# Changing a minibinder against Toxocara canis glutathione transferase

The target was glutathione transferase from Toxocara canis.

Target sequence: MRQLCCAGNIAQVLVVARAANWTLPRWRGLAGKTPMEEAQVDSIYDDYKDFVTELRPYFLVAAGMEKGDKAKLEKEVVIPARDKHVPAIEKFLAKSGSGYLVGKSVTWADLVISDSLATWETFVPSFLDGHSEVKKFVERIRELPNIKKWISERPKTPF

Starting binder sequence: SAAENARAFLSVMEQNQQPVLQYVRESLSEEYGEEEVEEAVQFVSDALFEVFEDMDEAVEEVLNS

Predicted starting complex, target first:
């Protein structure tokens, strides 16, 4: 009864494990330092998930999983979704004033969202054009000493 | 093929998340015990995959079609 395709089992296990972990105490600093910061971290993460969901039609074509016109989907799907959702990221950065999304130190939302944005920049090099503060944010996180080291040491991939 | 591209995407995702997971592990190891650190690492890993959850579903639809 063993599943040969691991992707399905992994996704189901991860969803269950995350739900269980949400009731545990959050790690100081990475989860936010106050209940308000924790709520803000959860809020920006949920908005970011909606953003990526809207990008799915482009992703399927760009990743070679469906046929389609990438240039048309960039114009009709990617740009509108970016224009709708990236301002929320900008508002969090402006409100914190720290260079991080919430509060004055790194949280897990910074790590997850910056990694995802960097991935999207490889699919669409112009993804963050016109959003210099978000570009700086992505660079700031990826230049953290331990992150920069591990990025330089990981296997080279096509994206 | 679509299936080959879907499998390649999942493999790349698993490799590309490692710098973030190592950062979490190193950041928490000074203040927390091994069990708490691995719970945090698992939480962040889950969050990294959940950002792609709708994409993971699309990938699995391709693999199962």

All structures and outcomes here were computed predictions, and none was tested by experiment.

## Design 1: Leu10Arg and Tyr23Glu

Both changes lay in the binder's first helix. Leu10 had no lasting target contact, while Tyr23 rested against the target's Val106, Leu111, Leu144 and Ile147. The pair was modeled, and it appeared to impair binding severely.

Arg10 stayed clear of the target. Glu23 hydrogen-bonded to target Asn146 but kept only Leu144 of the hydrophobic patch. A carboxylate was probably a poor substitute for a ring there, although Arg10 may have contributed.

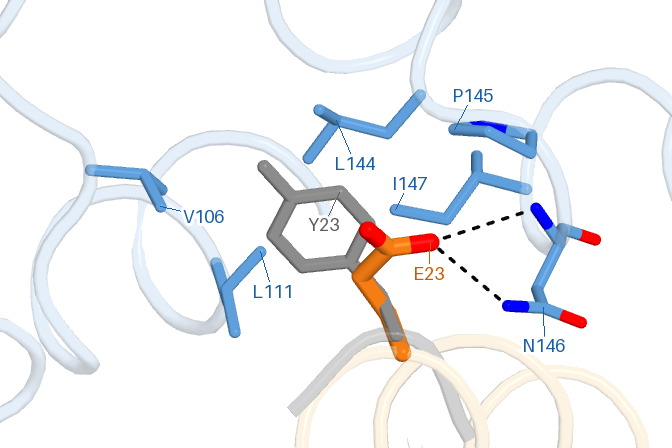
Tyr23Glu beside target Val106, Leu111, Leu144, Asn146 and Ile147, with the old side chain gray, the new one orange and target residues blue. Each close-up shows one of several predicted models, with close polar atoms joined by dashes; the text counts only contacts that most of the models share.

## Design 2: Val20Trp and Leu48Tyr

Val20, in the first helix, touched target Leu111, and Leu48, in the second, met target Val112 and Asp115. Relative to the best design so far, still the starting binder, predicted binding deteriorated sharply.

No reliable placement of the binder emerged. Either large ring might have crowded a space suited to a smaller aliphatic side chain.

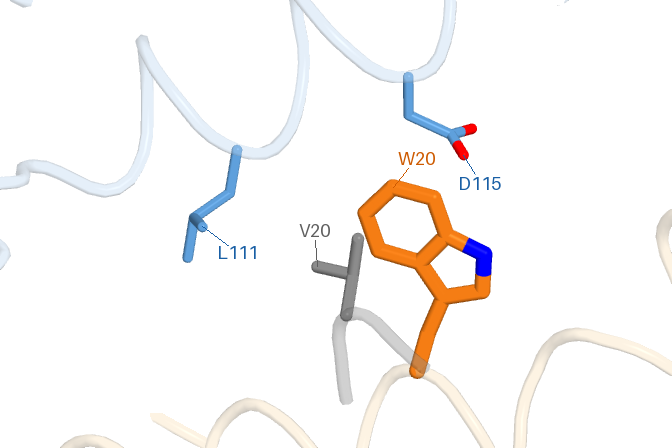
Val20Trp near target Leu111 and Asp115, overlaid on the earlier design's pose.

## Design 3: Val44Ala

Val44, in the second helix, only grazed the target's Trp108 and Val112. The variant was predicted to leave the binder far less able to bind.

Its position on the target became uncertain. Such light contacts hardly explained the loss, but valine may have filled space that supported the binder's helices or neighboring interface residues.

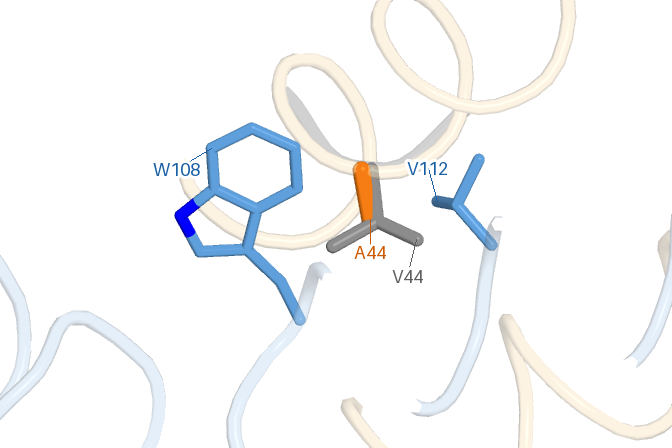
Val44Ala near target Trp108 and Val112, overlaid on the earlier design's pose.

## Design 4: Glu26Tyr and Ala47Leu

Glu26, in the first helix, hydrogen-bonded to target Asn146 and leaned on target Trp150. Ala47, in the second, nestled against the target's Tyr45 and Trp108. With both replaced, computed binding worsened greatly.

The complex was too uncertain to read contacts from. Leucine may have been too large for alanine's niche, though the tyrosine could also have been responsible.

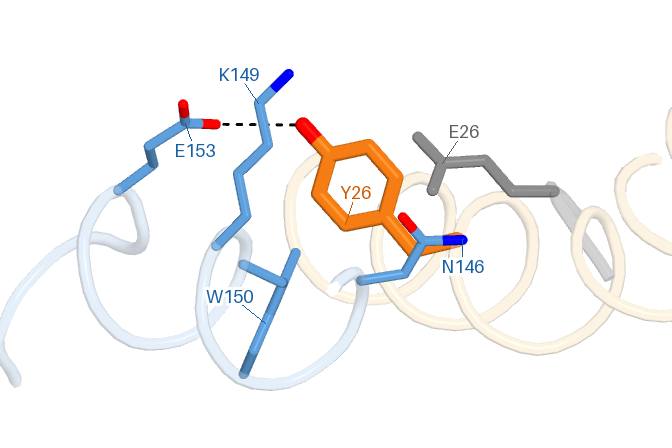
Glu26Tyr near target Asn146, Lys149, Trp150 and Glu153.

## Design 5: Pro19Tyr and Glu31Gln

In the first helix, Pro19 sat against the target's Trp150, Ile151 and Arg154, while Glu31 brushed target Arg28. In the model, these changes appeared to weaken binding drastically.

No trustworthy arrangement was found. Replacing proline both added bulk and freed the backbone, which seemed likelier to disrupt the fit than removing a peripheral charge, but neither change was tested alone.

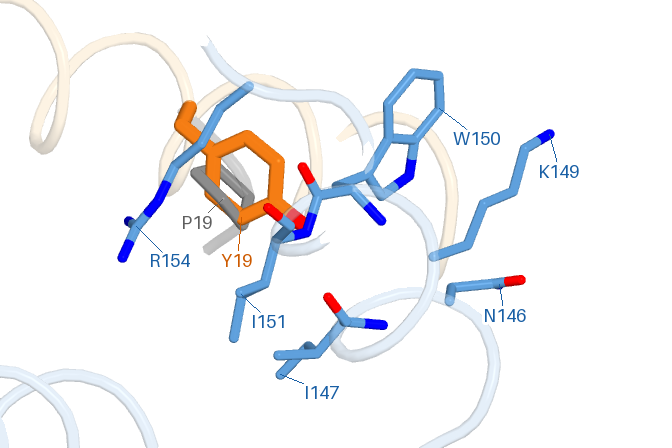
Pro19Tyr near target Trp150, Ile151 and Arg154, overlaid on the earlier design's pose.

## Design 6: Phe43Arg and Leu63His

In the second helix, Phe43 lay against the target's Trp27 and Trp108, and Leu63 had no consistent target contact. Against the best design so far, predicted binding deteriorated.

Arg43 kept target Trp27 and reached target Trp22 but lost Trp108, while His63 remained off the interface. Arginine can stack on an aromatic ring, yet it probably filled this hydrophobic site less well than phenylalanine.

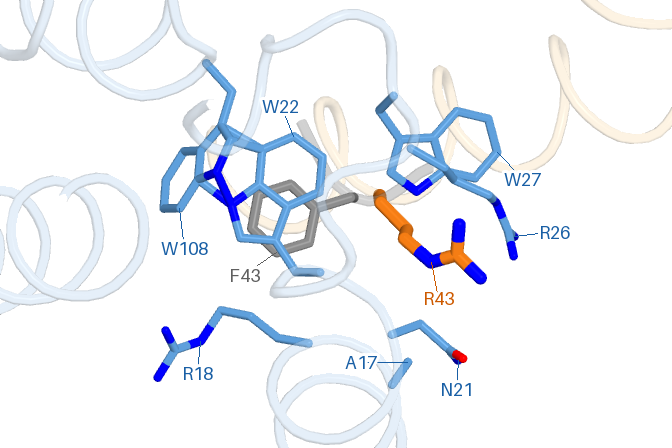
Phe43Arg near target Trp22, Trp27 and Trp108.

## Design 7: Leu48Ile and Asp54Pro

In the second helix, Leu48 contacted the target's Val112 and Asp115, and Asp54 hydrogen-bonded to target Thr53. This variant was expected to be better able to bind, and both changes were carried forward in the new best design so far.

Ile48 kept target Val112. Pro54 rested on target Thr53, and its backbone hydrogen-bonded to target Arg56. Binder Phe52 also reached target Thr119. Isoleucine's branching or proline's rigidity might have seated the helix better; this design could not distinguish them.

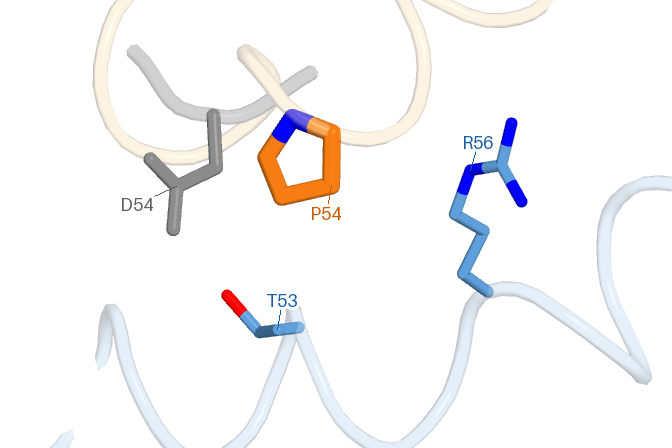
Asp54Pro beside target Thr53 and Arg56.

## Design 8: Glu50Arg and Val59Asn

Along the second helix, Glu50 formed a salt bridge with target Lys49, and Val59 touched target Met65. With both changed, computed binding roughly held, and neither change was kept.

Arg50 put a positive charge near that lysine, and Asn59 lost steady target contact. The binder shifted, bringing its Ala2 and Ala6 against target Met65. Those contacts may have compensated, and the salt bridge seemed dispensable.

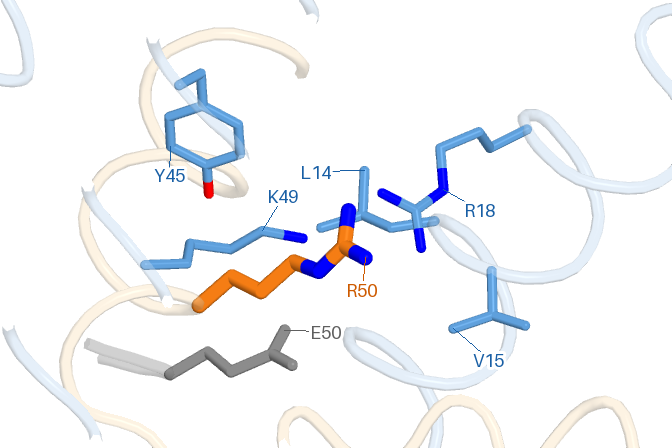
Glu50Arg near target Arg18, Tyr45 and Lys49.

## Design 9: Tyr32Phe and Met55His

Tyr32, in the binder's loop, touched target Trp27 and hydrogen-bonded to the backbone of target Arg28. Met55, in the second helix, lay among the target's Leu55, Arg56, Phe59 and Trp120. Modeled together, the changes appeared to impair binding badly.

The binder had no dependable position. Phenylalanine lacked tyrosine's hydroxyl, and histidine put a rigid, polar ring into a mostly nonpolar pocket. Either could have mattered.

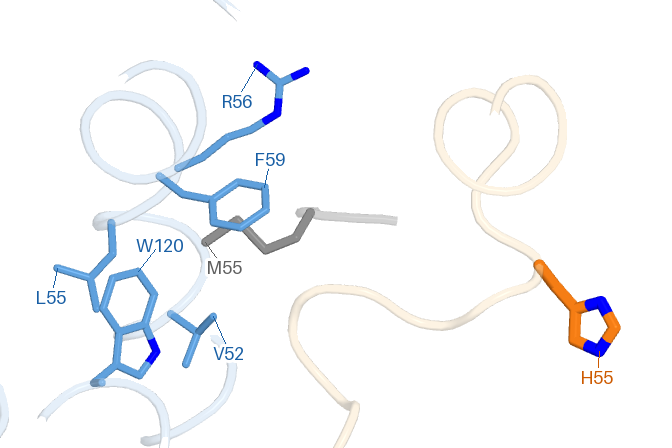
Met55His near target Leu55, Arg56, Phe59 and Trp120, overlaid on the earlier design's pose.

## Design 10: Val20His and Ala58Leu

Val20 touched target Leu111 from the first helix, and Ala58 touched target Leu60 from the second. Compared with the best design so far, predicted binding fell steeply.

The docking was again uncertain. As in design 2, a ring at position 20 accompanied a large loss, suggesting limited room, although the bulkier Leu58 was also a suspect.

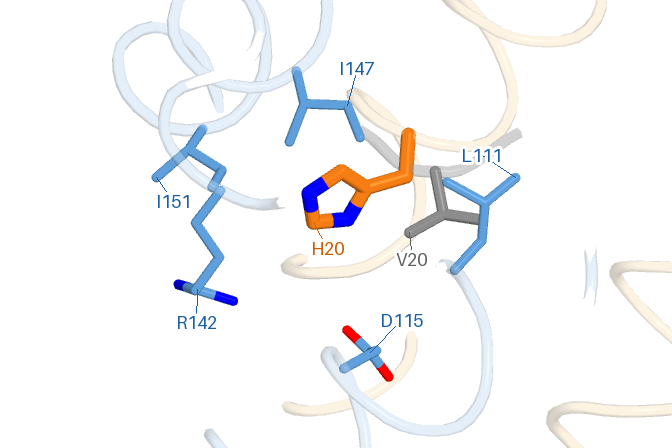
Val20His near target Leu111, Asp115 and Ile147, overlaid on the earlier design's pose.

## Design 11: Val12Tyr and Glu26His

In the first helix, Val12 met the target's Thr157 and Phe159, while Glu26 hydrogen-bonded to the target's Asn146 and Trp150. The variant was predicted to be about as able to bind, and it was not adopted.

Tyr12 retained valine's partners and added a hydrogen bond to target Thr119, whereas His26 only skimmed target Asn146. A gain may have offset a loss, or neither position was very demanding.

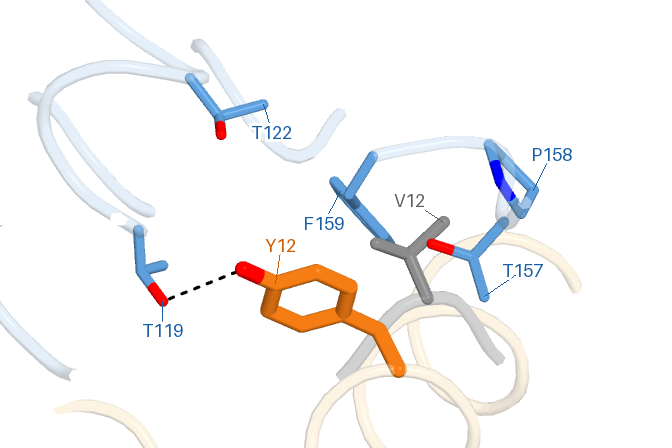
Val12Tyr near target Thr119, Thr157 and Phe159.

## Design 12: Val20Asn and Phe43Leu

Val20 rested on target Leu111, and Phe43, on the other helix, contacted the target's Trp27 and Trp108. After these two changes, computed binding worsened markedly.

Asn20 still touched target Leu111, but set a polar amide against a hydrocarbon. Leu43 contacted target Ala17 and Trp27 and, like Arg43 earlier, lost target Trp108. Position 20 may have needed nonpolar character as well as small size, and position 43 an aromatic ring; their effects were not separated.

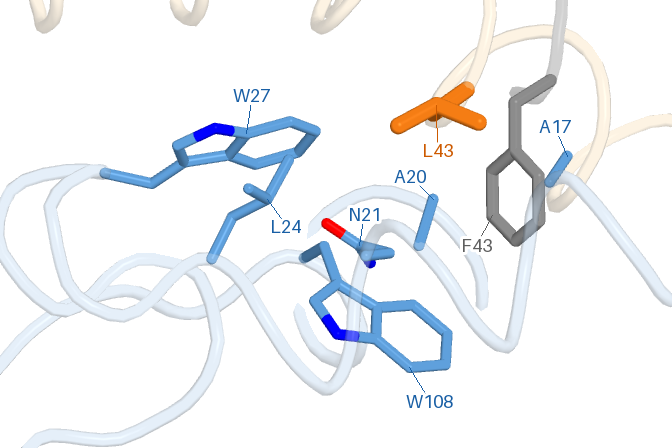
Phe43Leu near target Ala17, Trp27 and Trp108.

## Design 13: Leu28Asp and Val44Phe

Leu28, late in the first helix, lay against the target's Trp27, Arg28 and Leu30. Val44, in the second, lightly touched target Trp108 and Val112. The modeled pair appeared to harm binding greatly.

Asp28 merely brushed target Arg26. Phe44 reached the target's Trp27, Leu30, Trp108 and Leu111, but the binder shifted and its Tyr23 lost target Val106. The ring may have displaced the binder, or aspartate may have forfeited important hydrophobic packing.

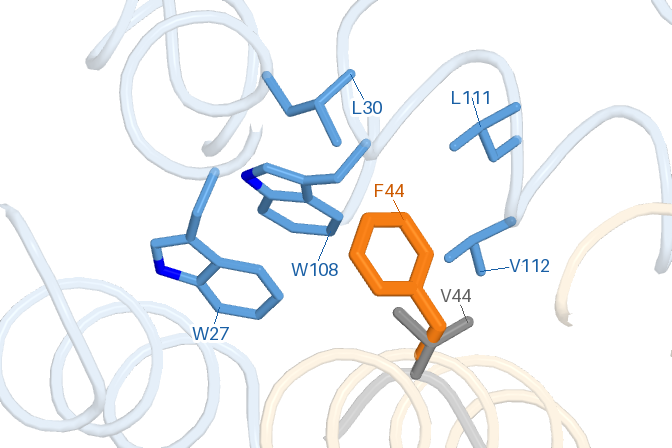
Val44Phe among target Trp27, Leu30, Trp108, Leu111 and Val112.

## Design 14: Pro54Asp

Pro54 rested on target Thr53, with its backbone hydrogen-bonded to target Arg56. This change restored the original residue while retaining Ile48. Relative to the best design so far, predicted binding persisted essentially unchanged, and proline stayed.

Asp54 hydrogen-bonded to target Thr53 and kept the backbone bond. Since either residue served, the gain in design 7 probably came mainly from Leu48Ile.

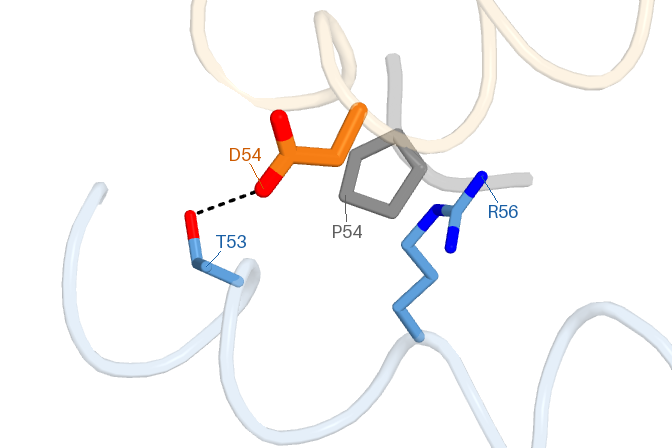
Pro54Asp beside target Thr53 and Arg56.

## Design 15: Gln15Arg

Gln15, in the first helix, touched target Thr157. The variant was expected to leave the binder better able to bind, and it became the best design so far.

Arg15 lay along the target's Arg154 and Thr157. Its backbone hydrogen-bonded to Arg154, and it made further hydrogen bonds to Thr157 and the backbone of target Pro155. Arginine's reach and hydrogen-bond donors apparently suited this loop enough to outweigh the nearby like charge.

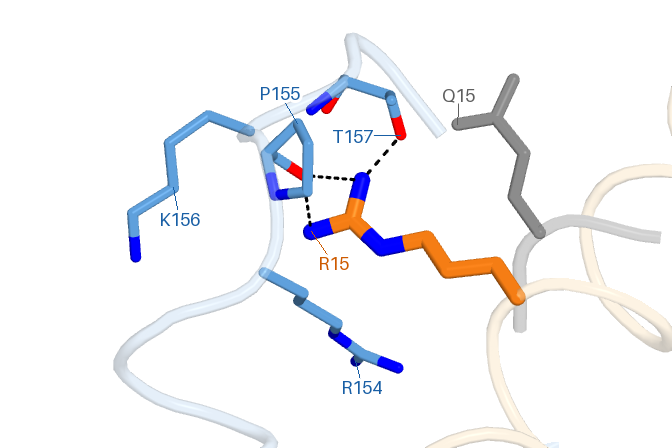
Gln15Arg beside target Arg154, Pro155 and Thr157.

## Design 16: Glu53Arg

Glu53, in the second helix, had no persistent target contact. With its charge reversed, computed binding worsened.

Arg53 made no steady contact either, although binder Arg15 lost its hydrogen bond to the backbone of target Pro155. The contacts offered no direct explanation; longer-range electrostatics was one possibility.

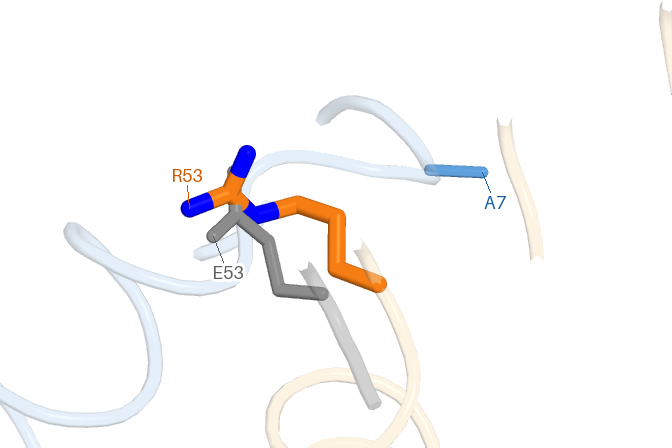
Glu53Arg with target Ala7.

## Design 17: Ala8Arg and Ala40Gly

Ala8, in the first helix, touched target Phe159, and Ala40, in the second, touched target Trp27. In the model, the pair appeared to enhance binding, and both changes entered the best design so far.

Arg8 lay against target Phe123, while Gly40 only grazed target Leu24 and Trp27. Arginine's long side chain may have suited the aromatic surface, or losing a methyl group may have eased the fit at Trp27. Neither could be credited alone.

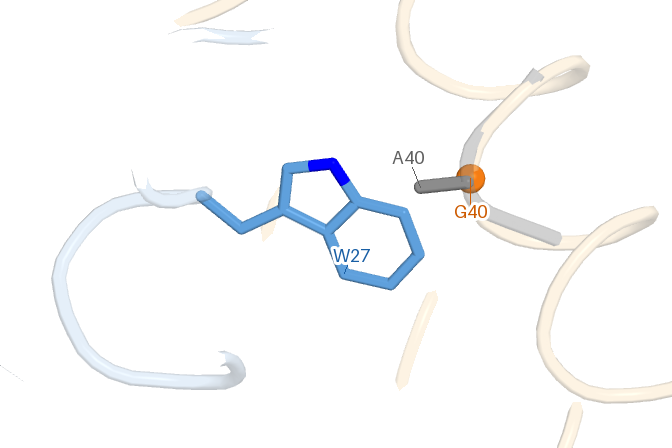
Ala40Gly beside target Trp27.

## Design 18: Met55Glu

Met55 reached from the second helix to the target's Val52, Arg56, Phe59 and Trp120. Against the best design so far, predicted binding deteriorated severely.

Glu55 formed a salt bridge with target Arg56 but lost the hydrophobic partners. The ion pair apparently could not repay that loss. This single change, consistent with the histidine variant, suggested that the pocket preferred a flexible, nonpolar side chain.

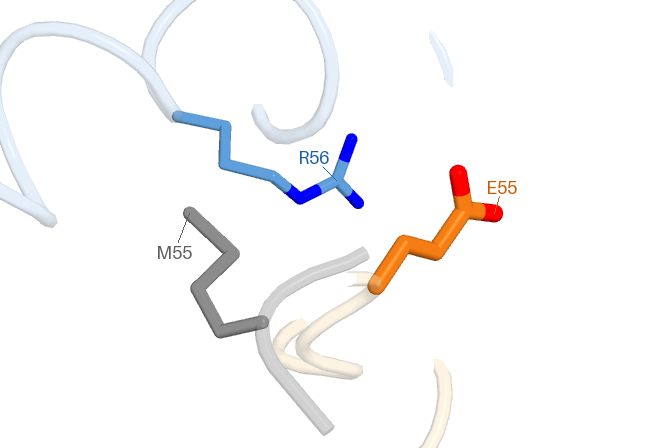
Met55Glu beside target Arg56, with the old binder overlaid on the new pose.

## Design 19: Pro54Arg

Pro54 sat against target Thr53, its backbone bonded to target Arg56. The arginine variant was predicted to be much less able to bind.

Arg54 kept the backbone bond but left target Thr53 and lay against target Arg56, while binder Met55 lost target Trp120. Since proline and aspartate were both tolerated, a long, positive side chain beside the target's arginine probably disturbed the neighboring pocket.

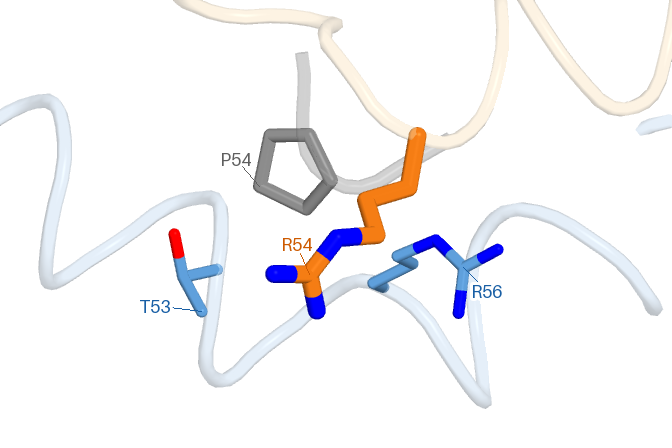
Pro54Arg beside target Thr53 and Arg56.

## The final design and what the target favored

The best overall was design 17, carrying Ala8Arg, Gln15Arg, Ala40Gly, Leu48Ile and Asp54Pro. It was predicted to bind far better than the starting binder, with a confidently modeled interface.

Final binder sequence: SAAENARRFLSVMERNQQPVLQYVRESLSEEYGEEEVEEGVQFVSDAIFEVFEPMDEAVEEVLNS

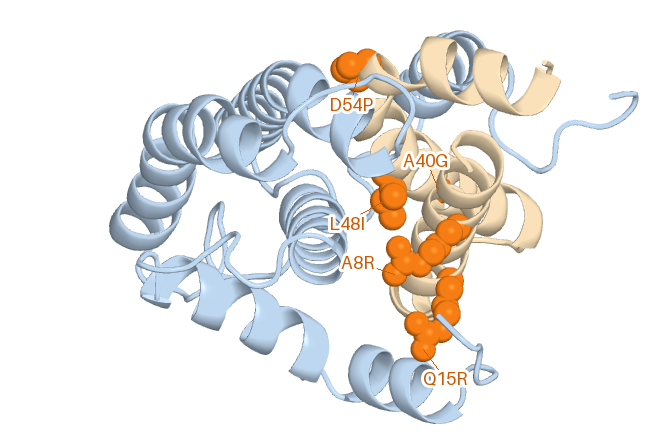
The final complex, with the target pale blue, the binder pale orange and side chains that differ from the start as orange spheres.

The predictions favored a largely hydrophobic interface. The clearest evidence was for binder Met55 against target Val52, Phe59 and Trp120, and for valine over alanine at position 44. Paired changes suggested, less firmly, keeping Tyr23 on the target's Val106, Leu111, Leu144 and Ile147, Phe43 against target Trp27 and Trp108, and Leu28 against target Trp27 and Leu30. They also favored compact, nonpolar residues at binder positions 19, 20 and 47, and isoleucine at 48 against target Val112.

Toward the edges, the predictions favored Arg15 along the target's loop from Arg154 to Thr157, and Arg8 together with Gly40. Binder positions 12, 26, 50 and 59 tolerated the paired changes of designs 8 and 11, and position 54 accepted proline or aspartate.

The predictions argued against adding bulky rings at the compact positions, putting polar or charged groups into the main hydrophobic patches, and placing arginine at 53 or 54. A new salt bridge or hydrogen bond did not rescue predicted binding when central nonpolar packing was lost.